Side-chain swaps in a minibinder against a Streptomyces toxin-antitoxin protein

The target is a Streptomyces cytotoxic translational repressor of a toxin-antitoxin stability system, or possibly one domain of it: MTYELIVPPSIQRQIAGFPVGDQAELIAFFDRLPDECEQITEPRGLEVPDSPVRMRIKGLSRLVVTVLLNDTTITVTVIEITEPHGD

The starting binder has 93 residues: SPAERAVAFIRRLVERRLEEAGDDPRAEQAAEVRLHFLEALPDARTLEWFARLWERVQARYPERSPDDQVDALFYRSMGPLGGDPELAARFAQ

Folding the sequences together gives this model.
């Protein structure tokens, strides 16, 4: 099953501010999300029964990406990028 | 629909927080994450699910301000283990 990737404009602006190595790593991850989102991400917390959405995370070398899978619309939305060692 | 009106009200509260964040990047990010979450719920099924969760939160915390109820809502919808520790202490019960 192929999900449609949605990267909100504010997330796009955030990415543009990262070092080029981080940007390249994010692009490689985003390229895999439509076809492999379940295989390359982990559940964030306990799965809520009967929820039509699933929140998942991926740890990269320096960044953590949070995505939301909507299984009704078959979309994967990037909702947050954080630095776990940031302030 | 009632679900659409409820989610619109919730969106307005989150948008107000984004406006009030000013130049505070952490407050801005917190509000934007919630808006991105809401944008991922465009269809009737997800809207009805979220509106029902909102009703349960209002029933659980009837004395809390709308702002506190919205915090509880996003804590419950984004997963109990991934929540802010302060929010977990306030709304885990």
């Amino acid at each position: 099953m192929t999900y449609e990737l949605i990267v909100p404009p504010s997330i796009q602006r955030q990415i543009a501010g990262f070092p080029v190595g981080d940007q390249a790593e994010l692009i490689a991850f985003f390229d895999r999300l439509p076809d492999e989102c379940e295989q390359i991400t982990e559940p964030r917390g306990l799965e809520v029964p009967d929820s039509p959405v699933r929140m998942r995370i991926k740890g990269l070398s320096r960044l953590v990406v949070t995505v939301l899978l909507n299984d009704t619309t078959i979309t994967v939305t990037v909702i947050e990028i954080t630095e776990p060692h940031g302030d | 629909s009632p679900a659409e009106r409820a989610v619109a009200f919730i969106r307005r509260l989150v948008e107000r927080r984004l406006e009030e964040a000013g130049d505070d990047p952490r407050a801005e990010q917190a509000a934007e994450v919630r808006l991105h979450f809401l944008e991922a719920l465009p269809d009737a099924r997800t809207l009805e699910w979220f509106a029902r969760l909102w009703e349960r939160v209002q029933a659980r915390y009837p004395e809390r301000s709308p702002d506190d109820q919205v915090d509880a809502l996003f804590y419950r919808s984004m997963g109990p283990l991934g929540g802010d520790p302060e929010l977990a202490a306030r709304f885990a019960q």

The site spans the target's hydrophobic strand residues V53, M55, L68 and I79, bordered by P8 and S10 and by loops bearing P52, N70, T72 and T73. The binder meets it mainly through helix 2, the following loop and helix 3. All structures and outcomes here come from computational predictions, and none was measured.

1. Problem: Say we swap W to L at position 49 of the binder. Gain, loss, or no real change in predicted binding? Solution: A large loss. W49, in helix 3, rests against the target's S51, P52 and V53, whereas the mutant cannot be placed reliably. Leucine probably cannot cover this loop as the broad indole ring does.

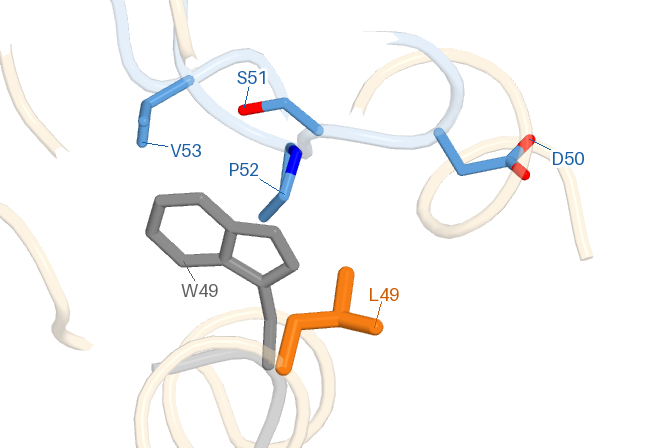
W to L at position 49, laid onto the earlier pose, with the old side chain gray, the new one orange and the target's S51, P52 and V53 blue. Dashes in these pictures mark polar contacts in a single prediction; the text goes by what most predictions agree on, which may be fewer bonds.

2. Problem: Briefly, T to S at position 46 and predicted binding? Solution: It improves. This helix 3 residue still touches the target's P52 and now hydrogen bonds to its N70. Shedding a methyl group may let the hydroxyl turn toward that amide. Among other adjustments, binder R45 gains a hydrogen bond to target T72. The swap is kept.

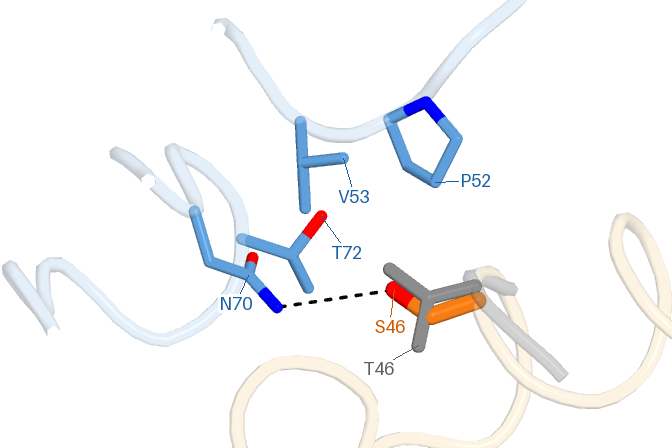
T to S at position 46, with the target's P52, N70 and T72.

3. Problem: Is the mutant with H to M at position 36 predicted to be a stronger binder? Solution: No, a far weaker one. In helix 2, methionine preserves histidine's packing against the target's P8, I11 and I79, but loses the hydrogen bonds to S10 and the I79 backbone. Filling this space without satisfying those polar groups appears insufficient.

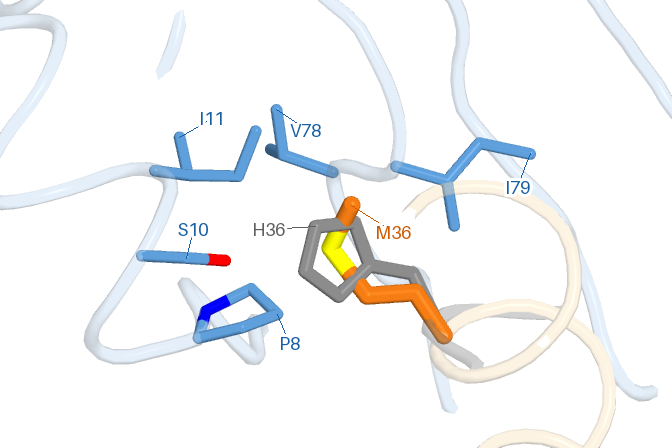
H to M at position 36, among the target's P8, S10, I11 and I79.

4. Problem: With E to Q at position 39 and R to Y at position 45, is modelled binding worse than in the best design so far? Solution: Yes, much worse. Residue 39, in helix 2, only grazes the target's P8 either way. In helix 3, Y45 lies against the target's P52 and T72 but lacks arginine's hydrogen bond to T72. That may matter, though neither swap is tested alone.

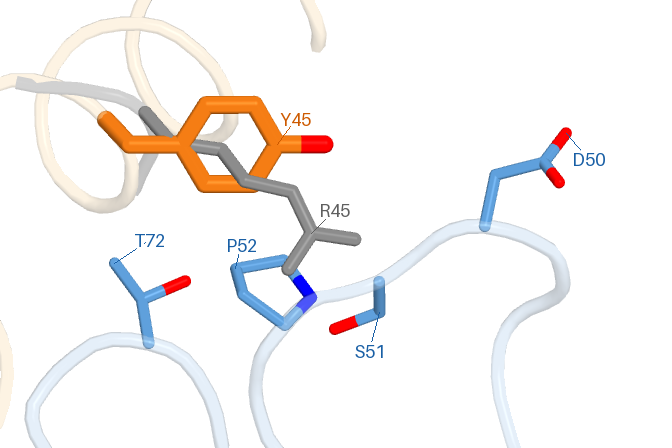
R to Y at position 45, beside the target's P52 and T72.

5. Problem: Given E to R at position 39, would the binder be expected to hold the target more firmly? Solution: No, about as firmly as before. Arginine settles against the target's P8, which glutamate only brushes, but this extra contact seems to count for little. E39 stays.

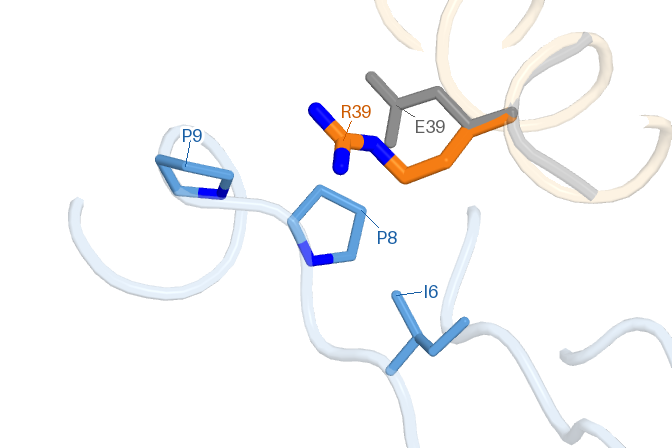
E to R at position 39, near the target's I6, P8 and P9.

6. Problem: Say we put in H to V at position 36. Gain, loss, or no real change? Solution: A predicted loss. Valine touches the target's P8 and I79, but misses I11 and cannot hydrogen bond to S10 or the I79 backbone. As with methionine, the missing polar contacts are a likely cause.

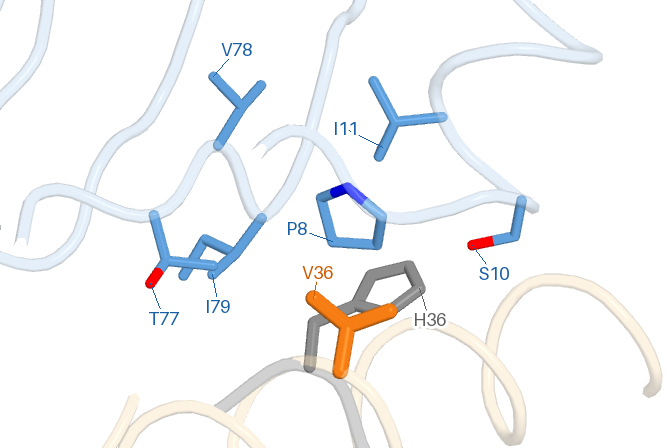
H to V at position 36, with the target's P8, S10, I11 and I79.

7. Problem: Briefly, what do F to D at position 37 and D to N at position 43 do to predicted binding? Solution: They impair it severely, leaving no dependable placement. F37, in helix 2, covers the target's V53, M55 and L68, a greasy patch where burying a charge should be costly. The binder's loop residue D43 hydrogen bonds to target N70. Either swap could be responsible.

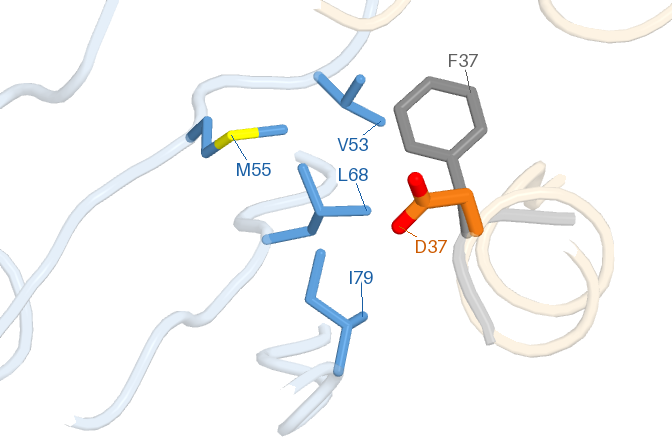
F to D at position 37, laid onto the earlier pose, with the target's V53, M55 and L68.

8. Problem: Does S to L at position 77 make a stronger binder? Solution: Yes, it is predicted to be stronger. In helix 4, serine skims the target's V48, while leucine skims its L46 and M55. Binder W49 also regains target V53, while binder F37 loses it. A hydrophobic side chain may suit these neighbours, though such light contacts hardly explain the gain. L77 is carried forward with S46.

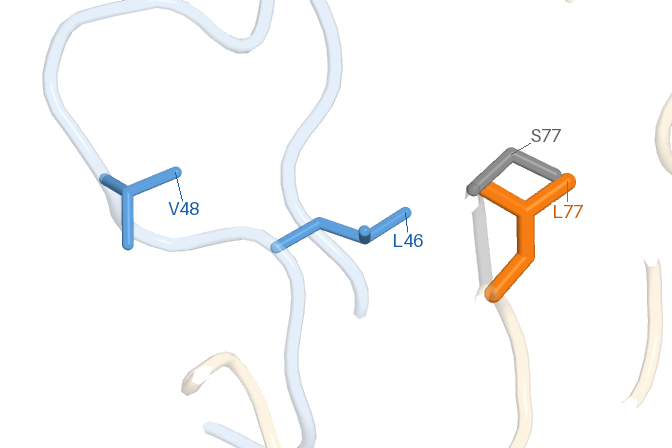
S to L at position 77, near the target's L46 and V48.

9. Problem: Is the mutant with only D to N at position 43 worse at binding than the best design so far? Solution: Yes, far worse in the prediction. Aspartate hydrogen bonds to the target's N70 and nestles against its T72 and T73; with asparagine, the binding arrangement becomes uncertain. The two are nearly the same size, so the charge or hydrogen-bond accepting ability of the carboxylate probably matters.

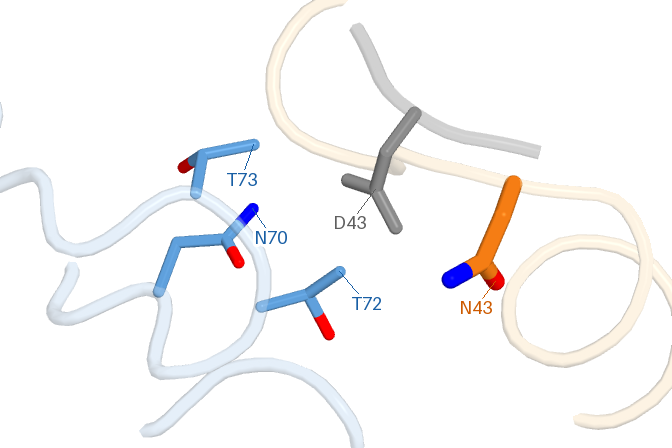
D to N at position 43, with the target's N70, T72 and T73.

10. Problem: With P to Y at position 42, would the modelled binder hold on more firmly? Solution: No, much less firmly. Both residues contact the target's T73, but neighbouring binder L41 loses target V53. Proline restricts the backbone and may set the shape of the loop between helices 2 and 3.

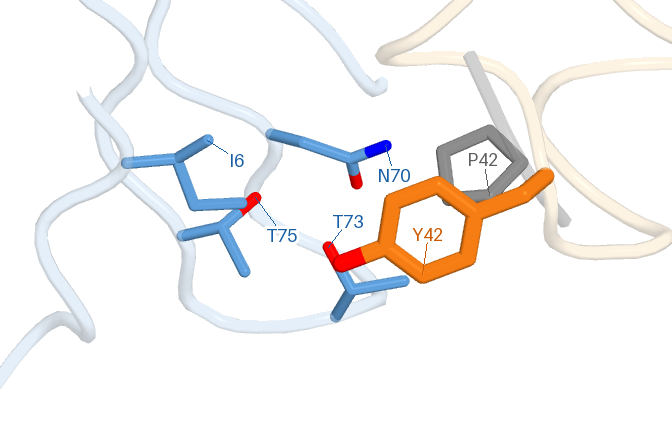
P to Y at position 42, near the target's N70, T73 and T75.

11. Problem: Say we swap Q to Y at position 29. Gain, loss, or no real change in computed binding? Solution: A loss. Glutamine, in helix 2, scarcely reaches the target's E80, I81 and T82, whereas tyrosine hydrogen bonds to E80 and the I81 backbone. Binder L41 loses target V53, but the local contacts do not explain the decline.

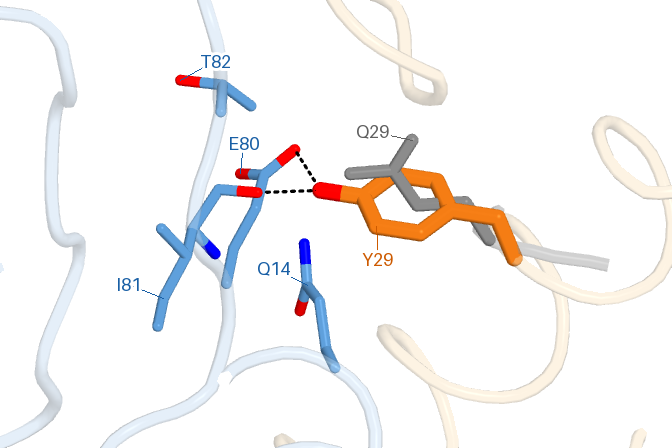
Q to Y at position 29, with the target's E80, I81 and T82.

12. Problem: Briefly, Q to S at position 29 plus A to H at position 40, and predicted binding? Solution: It is greatly impaired, and no trustworthy complex emerges. Q29 makes only glancing contact, while A40, in helix 2, fits against the target's L68 and T77 and hydrogen bonds through its backbone to target N70. Crowding by histidine is plausible, but the paired swaps leave the cause open.

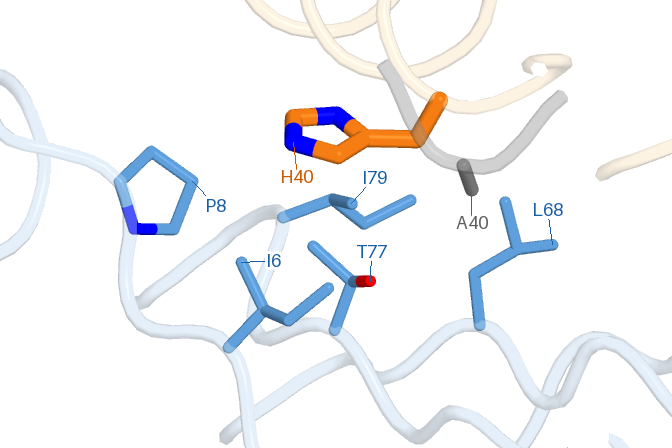
A to H at position 40, with the target's L68, T77 and I79.

13. Problem: Is the mutant with P to G at position 42 a stronger binder? Solution: No, it is predicted to be weaker. Proline's packing against the target's T73 dwindles to faint contact with N70 and T73, and binder H36 loses its hydrogen bond to the target's I79 backbone. Glycine may leave the loop too flexible.

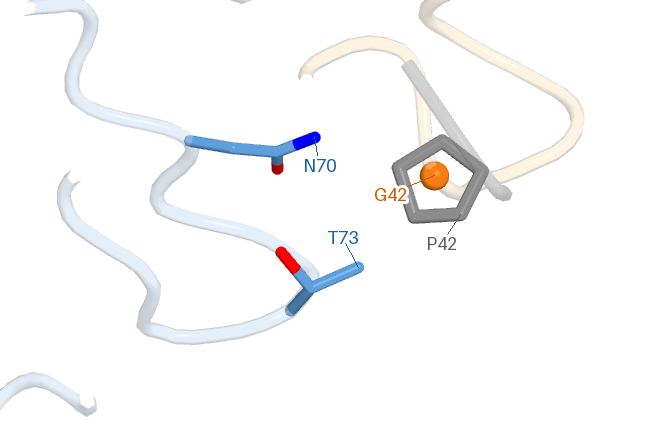
P to G at position 42, beside the target's N70 and T73.

14. Problem: With V to M at position 33 and L to Y at position 77, is computed binding worse than in the best design so far? Solution: Yes, far worse. In helix 2, M33 reaches beyond valine's partner, target E80, to M55 and I79. Y77 brushes the target's S51 and V53 instead of L46 and M55. The binder shifts, and its H36 loses the bond to target I79. Added bulk at either position may displace it.

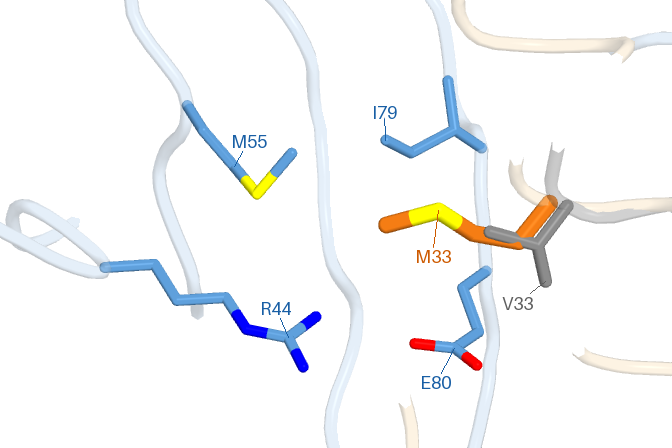
V to M at position 33, with the target's M55, I79 and E80.

15. Problem: Given E to F at position 39, would the binder be expected to grip more firmly? Solution: No, less firmly. The ring leans on the target's I6, where glutamate barely reaches I6 and P8. The contacts offer no clear explanation, though a largely exposed position may suit a charged residue better.

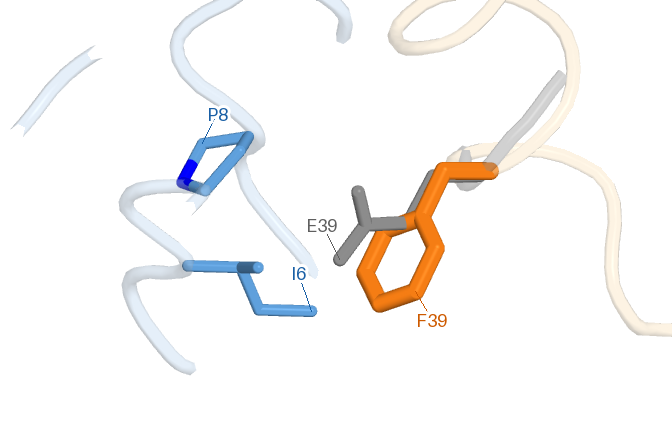
E to F at position 39, near the target's I6 and P8.

16. Problem: Say we introduce P to A at position 42. Gain, loss, or no real change? Solution: A predicted loss. Alanine only grazes the target's N70 and T73. Binder D43 gains a hydrogen bond to target T72, while binder H36 loses its bond to target I79. With tyrosine, glycine and alanine all falling short, proline's constrained ring looks like the useful feature.

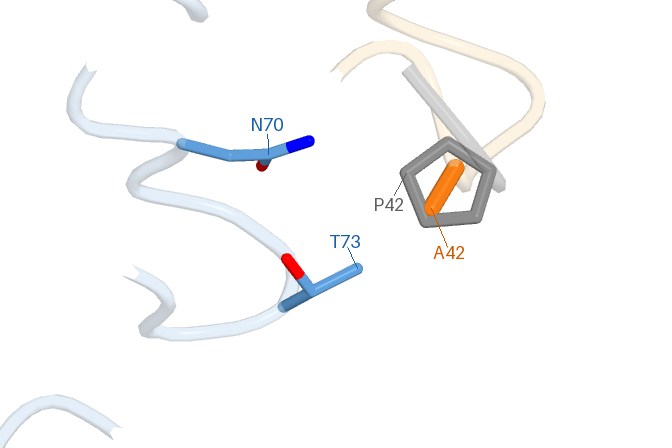
P to A at position 42, beside the target's N70 and T73.

17. Problem: Briefly, V to T at position 33 and predicted binding? Solution: No real effect. Threonine keeps valine's contact with the target's E80, adds a hydrogen bond to it and touches target I79. Binder H36 loses its bond to the I79 backbone, so the changes may offset each other. V33 stays.

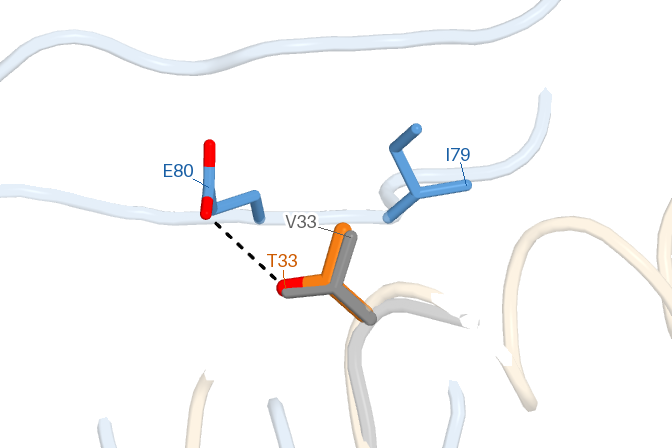
V to T at position 33, with the target's I79 and E80.

18. Problem: Is the mutant with A to Y at position 40 a stronger binder? Solution: No, it is modelled as far weaker. Alanine tucks against the target's L68 and T77, whereas the mutant finds no convincing fit. A large ring probably holds helix 2 away, which could also break the backbone hydrogen bond to target N70.

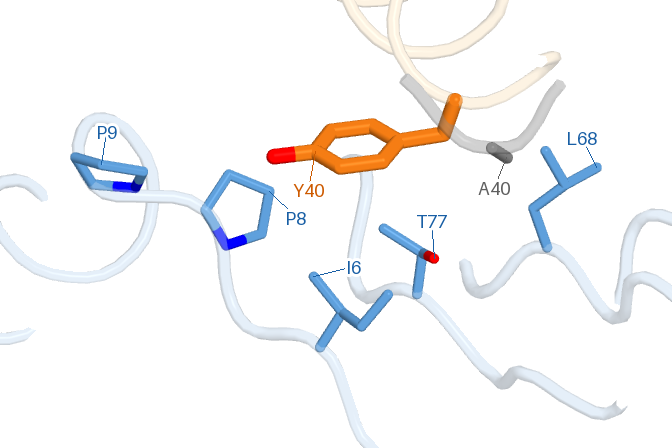
A to Y at position 40, with the target's I6, P8, L68 and T77.

19. Problem: With H to N at position 36 and L to T at position 87, is predicted binding worse than in the best design so far? Solution: No, it is better. Asparagine gives up the target's I11 but keeps the packing against P8 and I79 and the hydrogen bonds to S10 and the I79 backbone. Binder E32 gains a salt bridge to target R13. Position 87, in helix 5, has no lasting target contact either way. A compact polar side chain at 36 may explain the gain, but neither swap is isolated. Both are kept.

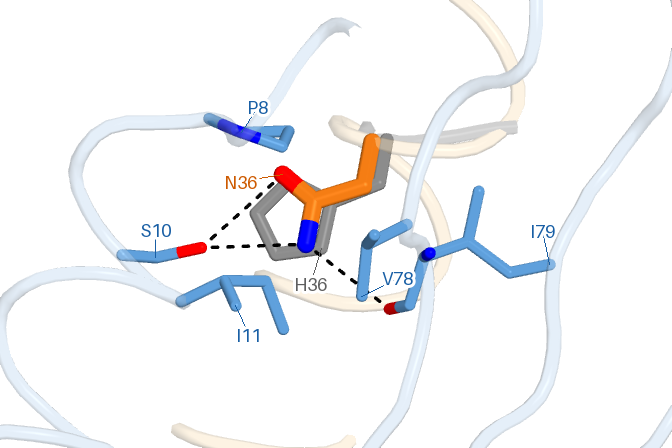
H to N at position 36, among the target's P8, S10, I11 and I79.

The best design overall combines S46, L77, N36 and T87. It has a confidently modelled interface and is predicted to bind far better than the start: SPAERAVAFIRRLVERRLEEAGDDPRAEQAAEVRLNFLEALPDARSLEWFARLWERVQARYPERSPDDQVDALFYRLMGPLGGDPETAARFAQ

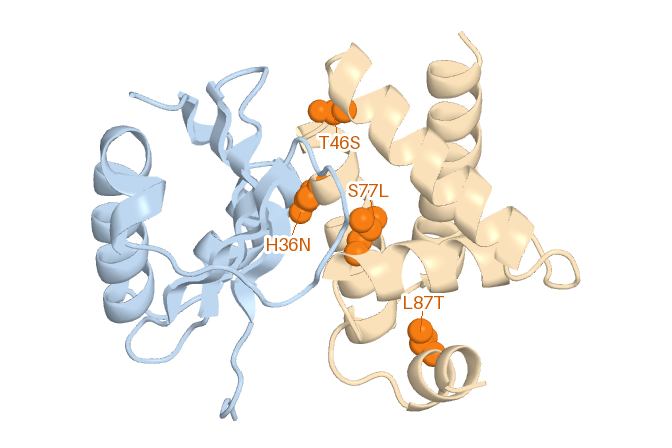
The final complex, with the target pale blue, the binder pale orange and side chains that differ from the start as orange spheres.

What does this target want from a binder? The predictions favor hydrophobic packing framed by well-placed hydrogen bonds. Binder W49 supplies a broad ring for the target's S51 to V53 stretch, while binder F37 and M78 cover the patch around target M55, with leucine preferred to serine nearby at 77. Position 36 does best with a polar side chain that reaches both target S10 and the I79 backbone. Around target N70, the favored binder residues are a small alanine at 40, proline at 42, aspartate at 43 and serine at 46.

The predictions argue against bulk at 40, nonpolar residues at 36, replacing P42, neutralizing D43 or shrinking W49 to leucine. Extra contacts from swaps at 29, 33 and 39 bring no predicted benefit, so preserving the central fit appears to matter more than touching more of the target.